User: How does this antibody Fv sit on its target, a GAF domain-containing protein from Microbacteriaceae?

Starting design: VH: EVQLVESGAEVVKPGASVKMSCKASGYTFTDSDMHWIKQTPGQGLEWIGAIDPEDGETSYTQKFKVKATLTSDKSSSTAYMQLSSLTSEDSAVYFCARSSEKQRLLISYWGQGTSVTVSS VL: DIVMTQSPASLTVSLGQRATISCRASKSLPLLAHLMVHWYQQRPGQPPKLLIYLVSNLKSGVPARFNGSGSGTDFTLNIHPVEEEDAATYYCQHKTRSPATFGSGTKLEIK

Target: MGMTHTIRPSDPRLSRDRVLATDADMHELIELLLERANQRQVWLFVFDDAQRVVGPLMPMDDFPESPDGLVETDDLGLVSVPHVFVDRAGMVCEVLGAASIALVWERRGSEKFTAEDRAWARALAHEATEHGPRLRAQFVLHDTGLRQLTPDDYA

The two are predicted to dock like this:
């Protein structure tokens, strides 16, 4: 258990039945669950047709500092890391019966977007458009809270 | 209720071919891939291949590309697997199994298995 | 290309104890690829049935005494407390876009 938790499991704002129709709804839920940055990792959130969160929380701390590298895979050949990430996120959606995703880039620092934040958000948005599940939103979780990256932030 | 009913046990001679069936009911046949899995004592489970009944597209593990042929018939909701040039190594239980329409990568329902014995 | 190696090949556990079954991938499964690991249970005389998907998610109707975990190359199925009905062979499976691969199986016996 990395971060301090003060939220009760029965909190209705955290209900699996909660419909997250807007970016603001997602922002509220994610901030309640994650609070503040504790380490460098990315979170995959997955939503069903009714825009409810499904599956477990899925953090990953093994992504590189730059989205520009290539990785050899058994099934996709030699492809970029963002390509693999989006492909596997799509597989997770297929297994869970999900329709869309959101990403949370957790890192220490201020609410100001870094070049790394923008580069990763751009790469993932591009790959999701090309072959991935629908990407609803991307966020940075920083030292004091959660801030949404919009397309204007990383274009 | 989802059911996959496989054809009965086969005892065949080396060099022959066998064609087994898997009749599906309780769901829309064309909405799920049909998978075939071989089970032998000691070697466990081996995925042979799958067919998408909607368009007939197939995929196979390399080991089985020549050995197995997967087909299906939409009108009877039945999938078939033919095994050719049988040897004793083909003696096994063969399962058909399906993914669900929502979880296409997840095999969730299995037939009862068809036992094939290759005997001289 | 990915080989899933299970251990042990068999184990015997007393009622109420913990059974631990391991599955290891032959290559690193980076990013979300490590989540594509599933577990099947096959009781004697029956076809396999899906038990756990995406490493740790229980299929509907599976008792909470089953627990899956893992990361990187190492995955574990735990059963605690073990009950008589758990006597079965357990298989892990990895599936991305390549043909699915199963582990060799672990036979669980109850004493």
């Amino acid at each position: 258990m990395g971060m301090t938790h003060t939220i009760r499991p029965s909190d209705p704002r955290l209900s699996r039945d909660r419909v997250l129709a807007t970016d603001a709804d997602m922002h509220e839920l994610i901030e309640l669950l994650l609070e503040r940055a504790n380490q460098r990792q990315v979170w995959l959130f997955v939503f069903d047709d009714a825009q409810r969160v499904v599956g477990p929380l899925m953090p990953m701390d093994d992504f590189p500092e730059s989205p520009d590298g290539l990785v050899e895979t058994d099934d996709l050949g030699l492809v970029s890391v963002p390509h693999v990430f989006v492909d596997r996120a799509g597989m997770v959606c297929e297994v869970l019966g999900a329709a869309s995703i959101a990403l949370v880039w957790e890192r220490r620092g201020s609410e100001k977007f870094t070049a790394e934040d923008r580069a990763w958000a751009r790469a993932l948005a591009h790959e999701a458009t090309e072959h991935g599940p629908r990407l609803r939103a991307q966020f940075v979780l920083h030292d004091t809270g959660l801030r949404q990256l919009t397309p204007d932030d990383y274009a | 209720e989802v059911q996959l009913v496989e054809s009965g046990a086969e005892v065949v001679k080396p060099g022959a071919s066998v064609k087994m069936s898997c009749k599906a009911s309780g769901y829309t046949f064309t909405d799920s891939d049909m998978h075939w899995i071989k089970q032998t004592p000691g070697q466990g489970l081996e995925w042979i291949g799958a067919i998408d009944p909607e368009d007939g597209e197939t995929s196979y593990t390399q080991k089985f590309k020549v050995k197995a042929t997967l087909t299906s018939d939409k009108s009877s909701s039945t999938a078939y697997m033919q095994l050719s040039s049988l040897t004793s190594e083909d003696s096994a239980v063969y399962f058909c199994a399906r993914s669900s329409e929502k979880q296409r990568l997840l095999i969730s329902y299995w037939g009862q298995g068809t036992s094939v014995t290759v005997s001289s | 290309d990915i080989v899933m190696t299970q251990s042990p090949a068999s184990l015997t556990v007393s009622l109420g104890q913990r059974a631990t079954i391991s599955c290891r991938a032959s290559k690193s499964l980076p990013l979300l690829a490590h989540l594509m690991v599933h577990w099947y249970q096959q009781r004697p005389g029956q076809p396999p049935k899906l038990l756990i998907y995406l490493v740790s998610n229980l299929k509907s109707g599976v008792p909470a005494r089953f627990n899956g975990s893992g990361s990187g190359t190492d995955f574990t199925l735990n059963i605690h407390p073990v009950e008589e009905e758990d006597a079965a062979t357990y298989y892990c499976q990895h599936k991305t876009r390549s043909p699915a691969t199963f582990g060799s199986g672990t036979k669980l016996e109850i004493k």

Reply: All structures and binding effects here are computed predictions, not measurements. H: and L: mark the heavy and light chains, and target residues have no prefix. Numbering is sequential along each chain.

The Fv lies along a target helix spanning roughly Val81 to Leu96. CDR-H3 covers Met91, Glu94 and Val95. In CDR-L1, L:Leu31 and L:Leu32 rest on a hydrophobic patch including Phe63, Val81 and Phe85, while CDR-L3 reaches the acidic Asp75 and Asp87.

User: The first step pairs H:Gln103Trp with L:Ser98Tyr. The glutamine hydrogen-bonds to the Val95 backbone, and the serine grazes Asp74 and Asp75. What happens?

Reply: The pair is predicted to weaken binding. Tryptophan touches Val95 without the hydrogen bond, and tyrosine only brushes Asp75. L:Arg97 trades its backbone bond to Asp75 for a salt bridge but nears the like-charged Arg88. Either mutation could be responsible.

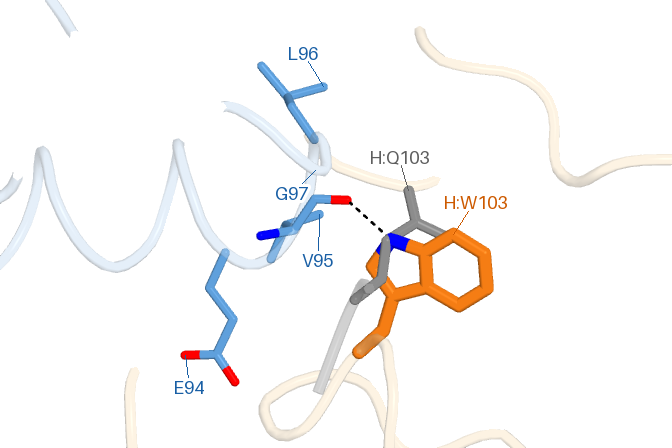
H:Gln103Trp beside Glu94 to Gly97, with the old side chain gray, the new one orange and target residues blue. These views use one predicted model apiece and draw its polar contacts as dashes; the text follows the consensus of the predictions, so the two can differ.

User: What about L:Ser98Ala alone, at that same light contact?

Reply: It scores level with the start, which remains the best design so far. Alanine grazes both aspartates too, suggesting the hydroxyl contributes little.

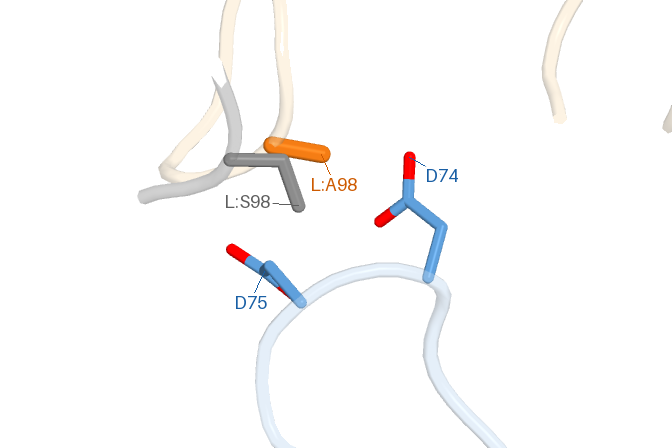
L:Ser98Ala near Asp74 and Asp75.

User: L:Met36 rests against Met91 and Val92. How does L:Met36Leu fare?

Reply: It is predicted to strengthen binding and is kept. Leucine retains only Met91, but L:His38 now meets Val95, and H:Arg104 forms a backbone-to-backbone hydrogen bond with Glu94. A shorter side chain may let its neighbours settle against the helix.

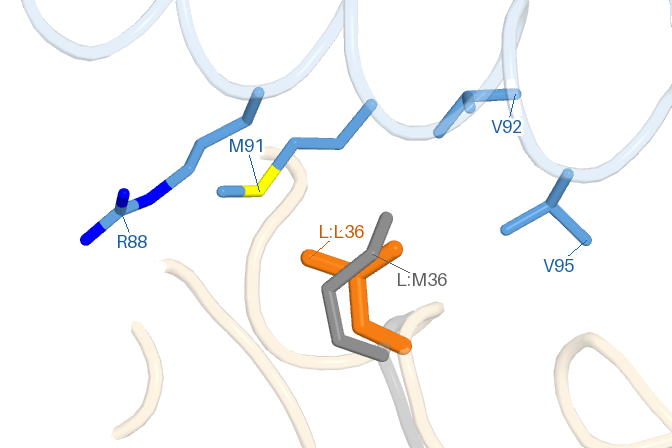
L:Met36Leu with Arg88, Met91, Val92 and Val95.

User: L:Arg97 forms a salt bridge with Asp87, touches Met91 and bonds to Asp75 through its backbone. What does L:Arg97Phe do?

Reply: It scores below the best design so far. The ring lies against Asp74 and Asp75, the salt bridge disappears, and both this residue and L:Thr96 lose hydrogen bonds to Asp75. A nonpolar ring probably suits these acidic surroundings poorly.

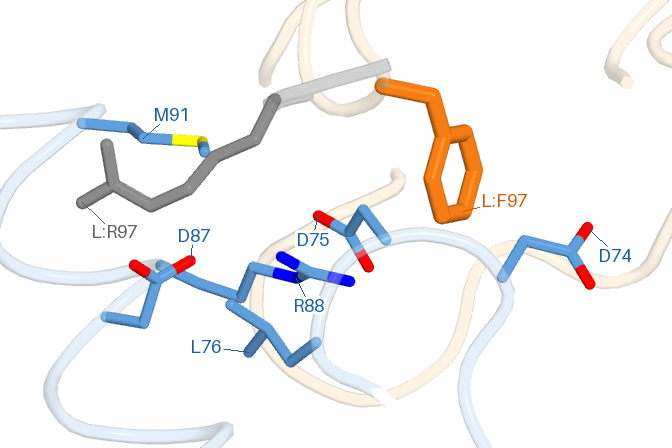
L:Arg97Phe among Asp74, Asp75, Asp87 and Met91.

User: And L:Ala100Val, where alanine has no lasting target contact?

Reply: Predicted binding is essentially unchanged, so alanine stays. Valine does not engage the target either.

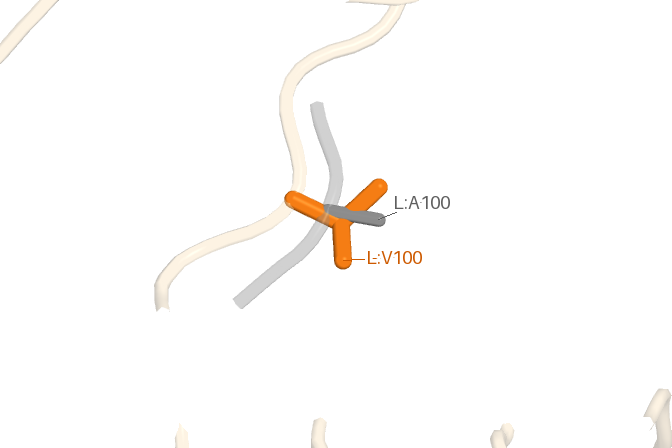
L:Ala100Val, with no target residue close enough to draw.

User: H:Leu106 leans on Val95. What follows from H:Leu106Phe?

Reply: A predicted loss. Phenylalanine still meets Val95, but the H:Arg104 bond to Glu94 and the L:His38 contact with Val95 vanish. The larger ring may displace its neighbours.

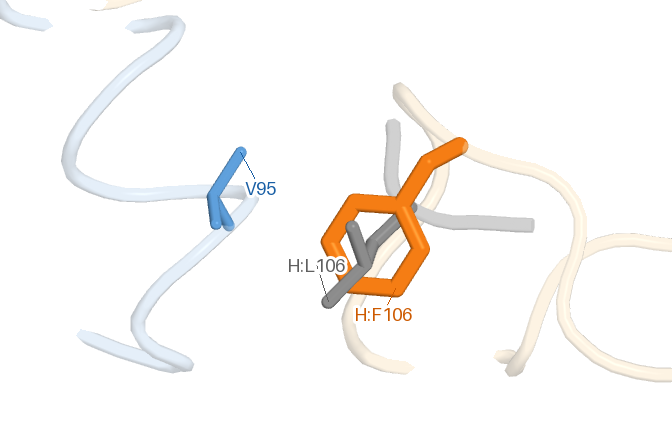
H:Leu106Phe against Val95.

User: H:Gln103 bonds to the Val95 backbone, and L:Leu36 touches Met91. What about H:Gln103His with L:Leu36Ile?

Reply: The pair scores about the same and is not adopted. Histidine preserves the hydrogen bond and adds contact with Leu96, while isoleucine holds Met91. Each seems to fill its predecessor's role.

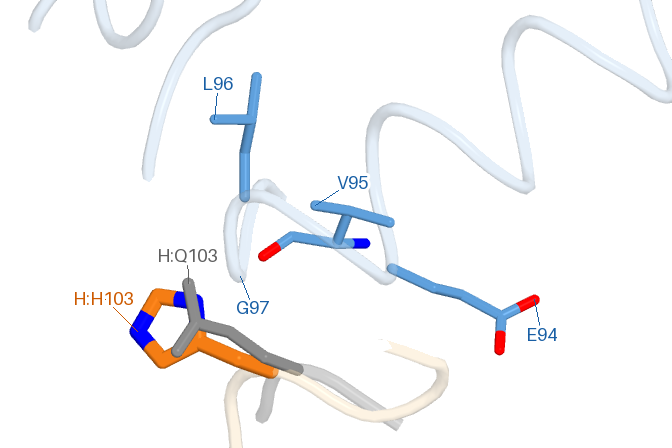
H:Gln103His beside Glu94, Val95 and Leu96.

User: L:Ala33 only just reaches Arg88. How does L:Ala33Leu compare?

Reply: It is superior by the score and carries forward. Leucine lies against Arg88, plausibly using the nonpolar stem of that side chain. L:Arg97 gains a salt bridge with Glu94 and L:Tyr53 meets Leu96, although L:Thr96 lets go of Asp75 and Arg88.

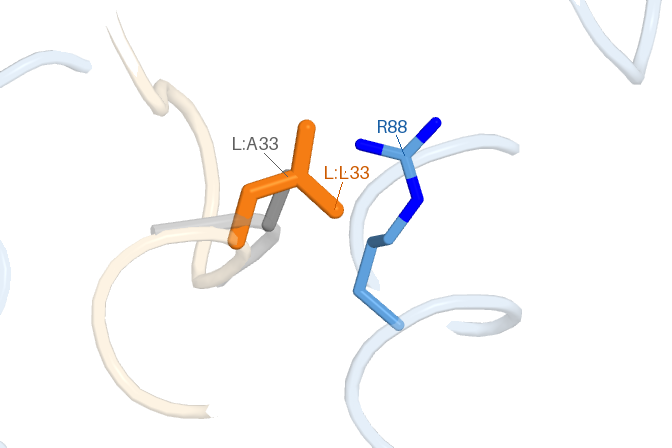
L:Ala33Leu next to Arg88.

User: L:Leu31 contacts Met60, Phe63, Val81 and Val84, and its backbone bonds to Asp62. What happens with L:Leu31Gly?

Reply: Binding is predicted to weaken. Glycine merely skims Met60, and the hydrogen bond is gone. Removing the side chain likely uncovers the hydrophobic patch and loosens the loop.

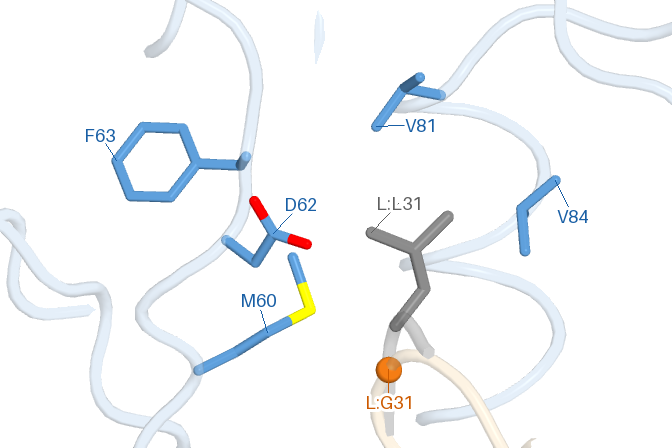
L:Leu31Gly with Met60, Asp62, Phe63, Val81 and Val84.

User: H:Leu105 touches Met91, Glu94 and Val95, with a backbone bond to Glu94. L:Arg97 pairs with Asp87 and Glu94. What about H:Leu105Tyr plus L:Arg97Leu?

Reply: That scores far below the best design so far. L:Leu97 has no stable target contact, so both salt bridges go. Tyrosine loses Val95, and both CDR-H3 backbone bonds to Glu94 disappear. Lost charge pairing and a disturbed loop may each contribute.

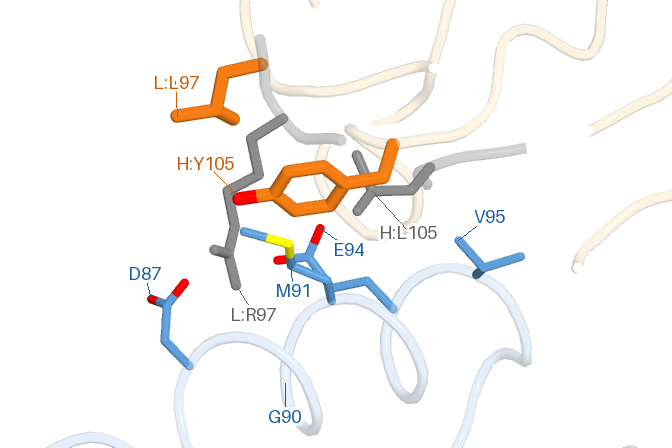
H:Leu105Tyr and L:Arg97Leu with Asp87, Met91, Glu94 and Val95.

User: H:Leu106 and L:His38 both touch Val95. How do H:Leu106Ile and L:His38Met do together?

Reply: They are inferior by the score. Both still touch Val95. Elsewhere, L:Leu31 loses Met60 and L:Thr96 loses Met91, while L:Arg97 regains Asp75. These contacts offer no clear explanation.

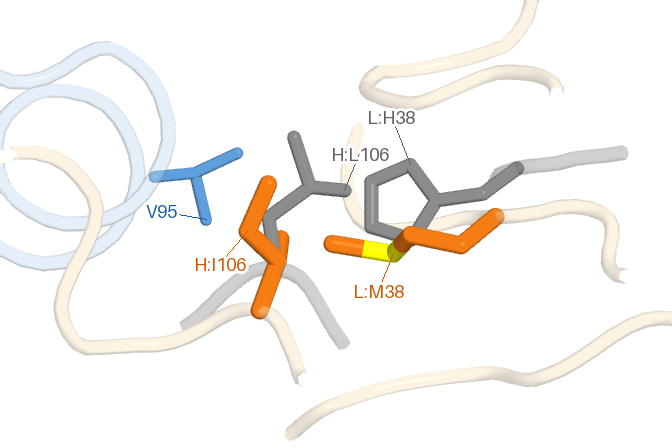
H:Leu106Ile and L:His38Met around Val95.

User: L:Thr96 touches just Met91 in the best design so far. What does L:Thr96Arg bring?

Reply: No appreciable predicted change, so threonine stays. Arginine keeps Met91 and adds salt bridges with Asp74 and Asp75. The cost of stripping water from these charges may offset their attraction.

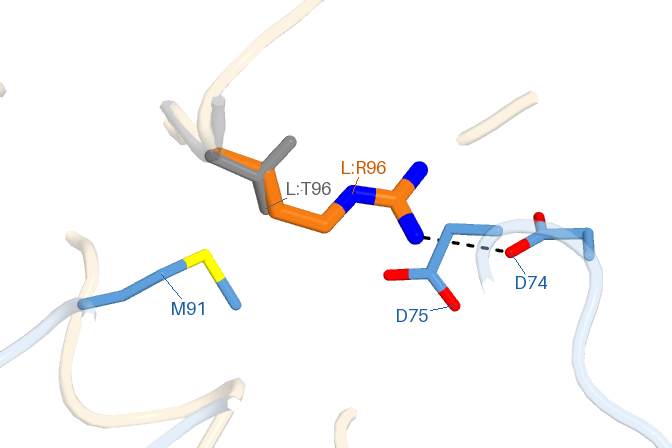
L:Thr96Arg with Asp74, Asp75 and Met91.

User: And L:Leu33Pro, where leucine lies against Arg88?

Reply: The predicted loss is large. Proline still touches Arg88, but L:Arg97 moves near that positive charge, L:Leu31 loses Met60, and H:Arg104 loses its Glu94 bond. Proline's constrained backbone may reshape CDR-L1 and shift the whole fit.

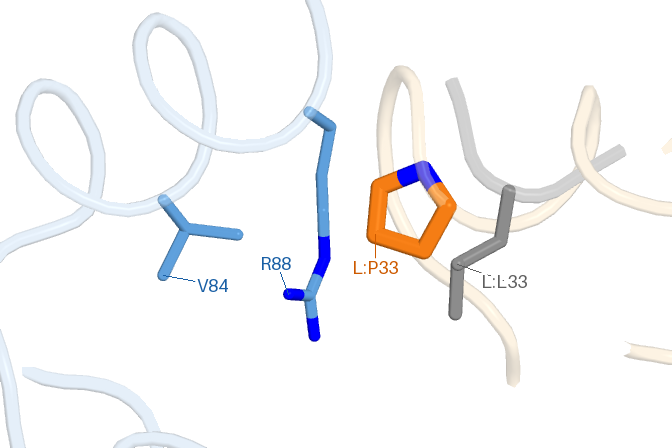
L:Leu33Pro near Val84 and Arg88.

User: What if the threonine touching Met91 becomes aromatic, with L:Thr96Tyr?

Reply: This is predicted to weaken binding greatly. Tyrosine reaches Asp75, Arg88 and Met91, yet L:Leu31 loses Phe63 and H:Gln103 loses Leu96. A rigid ring may act as a wedge where flexible arginine can fit.

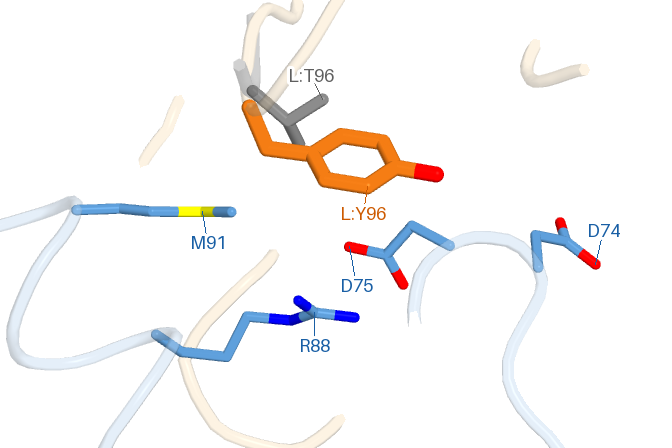
L:Thr96Tyr among Asp74, Asp75, Arg88 and Met91.

User: How about H:Leu105Met with L:Thr96Ile? Both old residues touch Met91, and the leucine also holds Glu94 and Val95.

Reply: The pair scores below the best design so far. Isoleucine adds contact with Asp75, while methionine loses Val95 and the backbone bond to Glu94. The cause could be a looser CDR-H3, a nonpolar group beside an aspartate, or both.

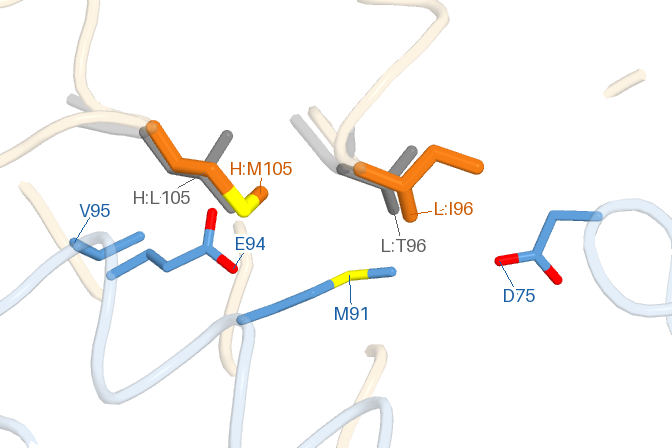
H:Leu105Met and L:Thr96Ile with Asp75, Met91, Glu94 and Val95.

User: L:Asn57 rests on Pro56, and L:Thr96 on Met91. What comes of a step combining L:Asn57Glu and L:Thr96Arg?

Reply: A predicted gain, and both are kept. Glutamate touches Gly55 as well as Pro56, and arginine again bridges to Asp74 and Asp75. Since arginine alone made no difference, the glutamate appears to matter, by itself or in combination. Attraction to nearby Arg16 is possible, though no salt bridge to it is modelled.

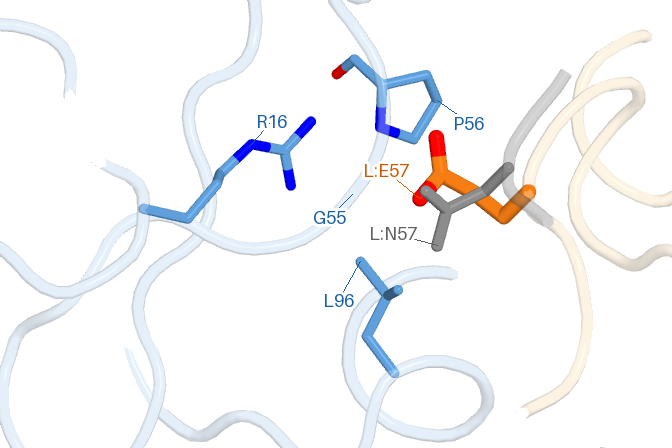
L:Asn57Glu near Arg16, Gly55, Pro56 and Leu96.

User: Which design is best overall?

Reply: The one carrying L:Ala33Leu, L:Met36Leu, L:Asn57Glu and L:Thr96Arg. It scores far above the start, and its interface is predicted with confidence.

Final design: VH: EVQLVESGAEVVKPGASVKMSCKASGYTFTDSDMHWIKQTPGQGLEWIGAIDPEDGETSYTQKFKVKATLTSDKSSSTAYMQLSSLTSEDSAVYFCARSSEKQRLLISYWGQGTSVTVSS VL: DIVMTQSPASLTVSLGQRATISCRASKSLPLLLHLLVHWYQQRPGQPPKLLIYLVSELKSGVPARFNGSGSGTDFTLNIHPVEEEDAATYYCQHKRRSPATFGSGTKLEIK

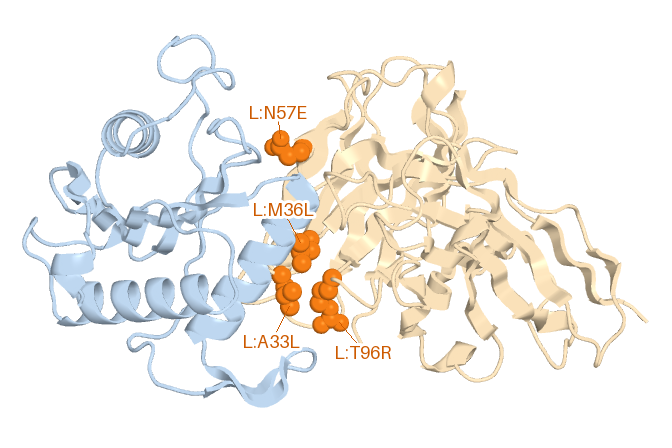
The final complex, with the target pale blue, the binder pale orange and the mutated side chains as orange spheres.

User: What does this target want from a binder?

Reply: The predictions favor aliphatic side chains along the helix and its adjoining hydrophobic patch: leucines at L:31, L:33, L:36, H:105 and H:106, alongside the unvaried L:Leu32. CDR-H3 adds hydrogen bonds to the Glu94 and Val95 backbone, with glutamine or histidine able to serve at H:103.

Near the acidic residues, they favor L:Arg97 facing Asp87 and Glu94. L:Arg96 facing Asp74 and Asp75 is part of a gain only when L:Glu57 accompanies it.

They disfavor aromatic rings at L:96, L:97 and H:106, glycine at L:31 and proline at L:33. Extra contacts at one position can come with a predicted loss when established ones elsewhere give way.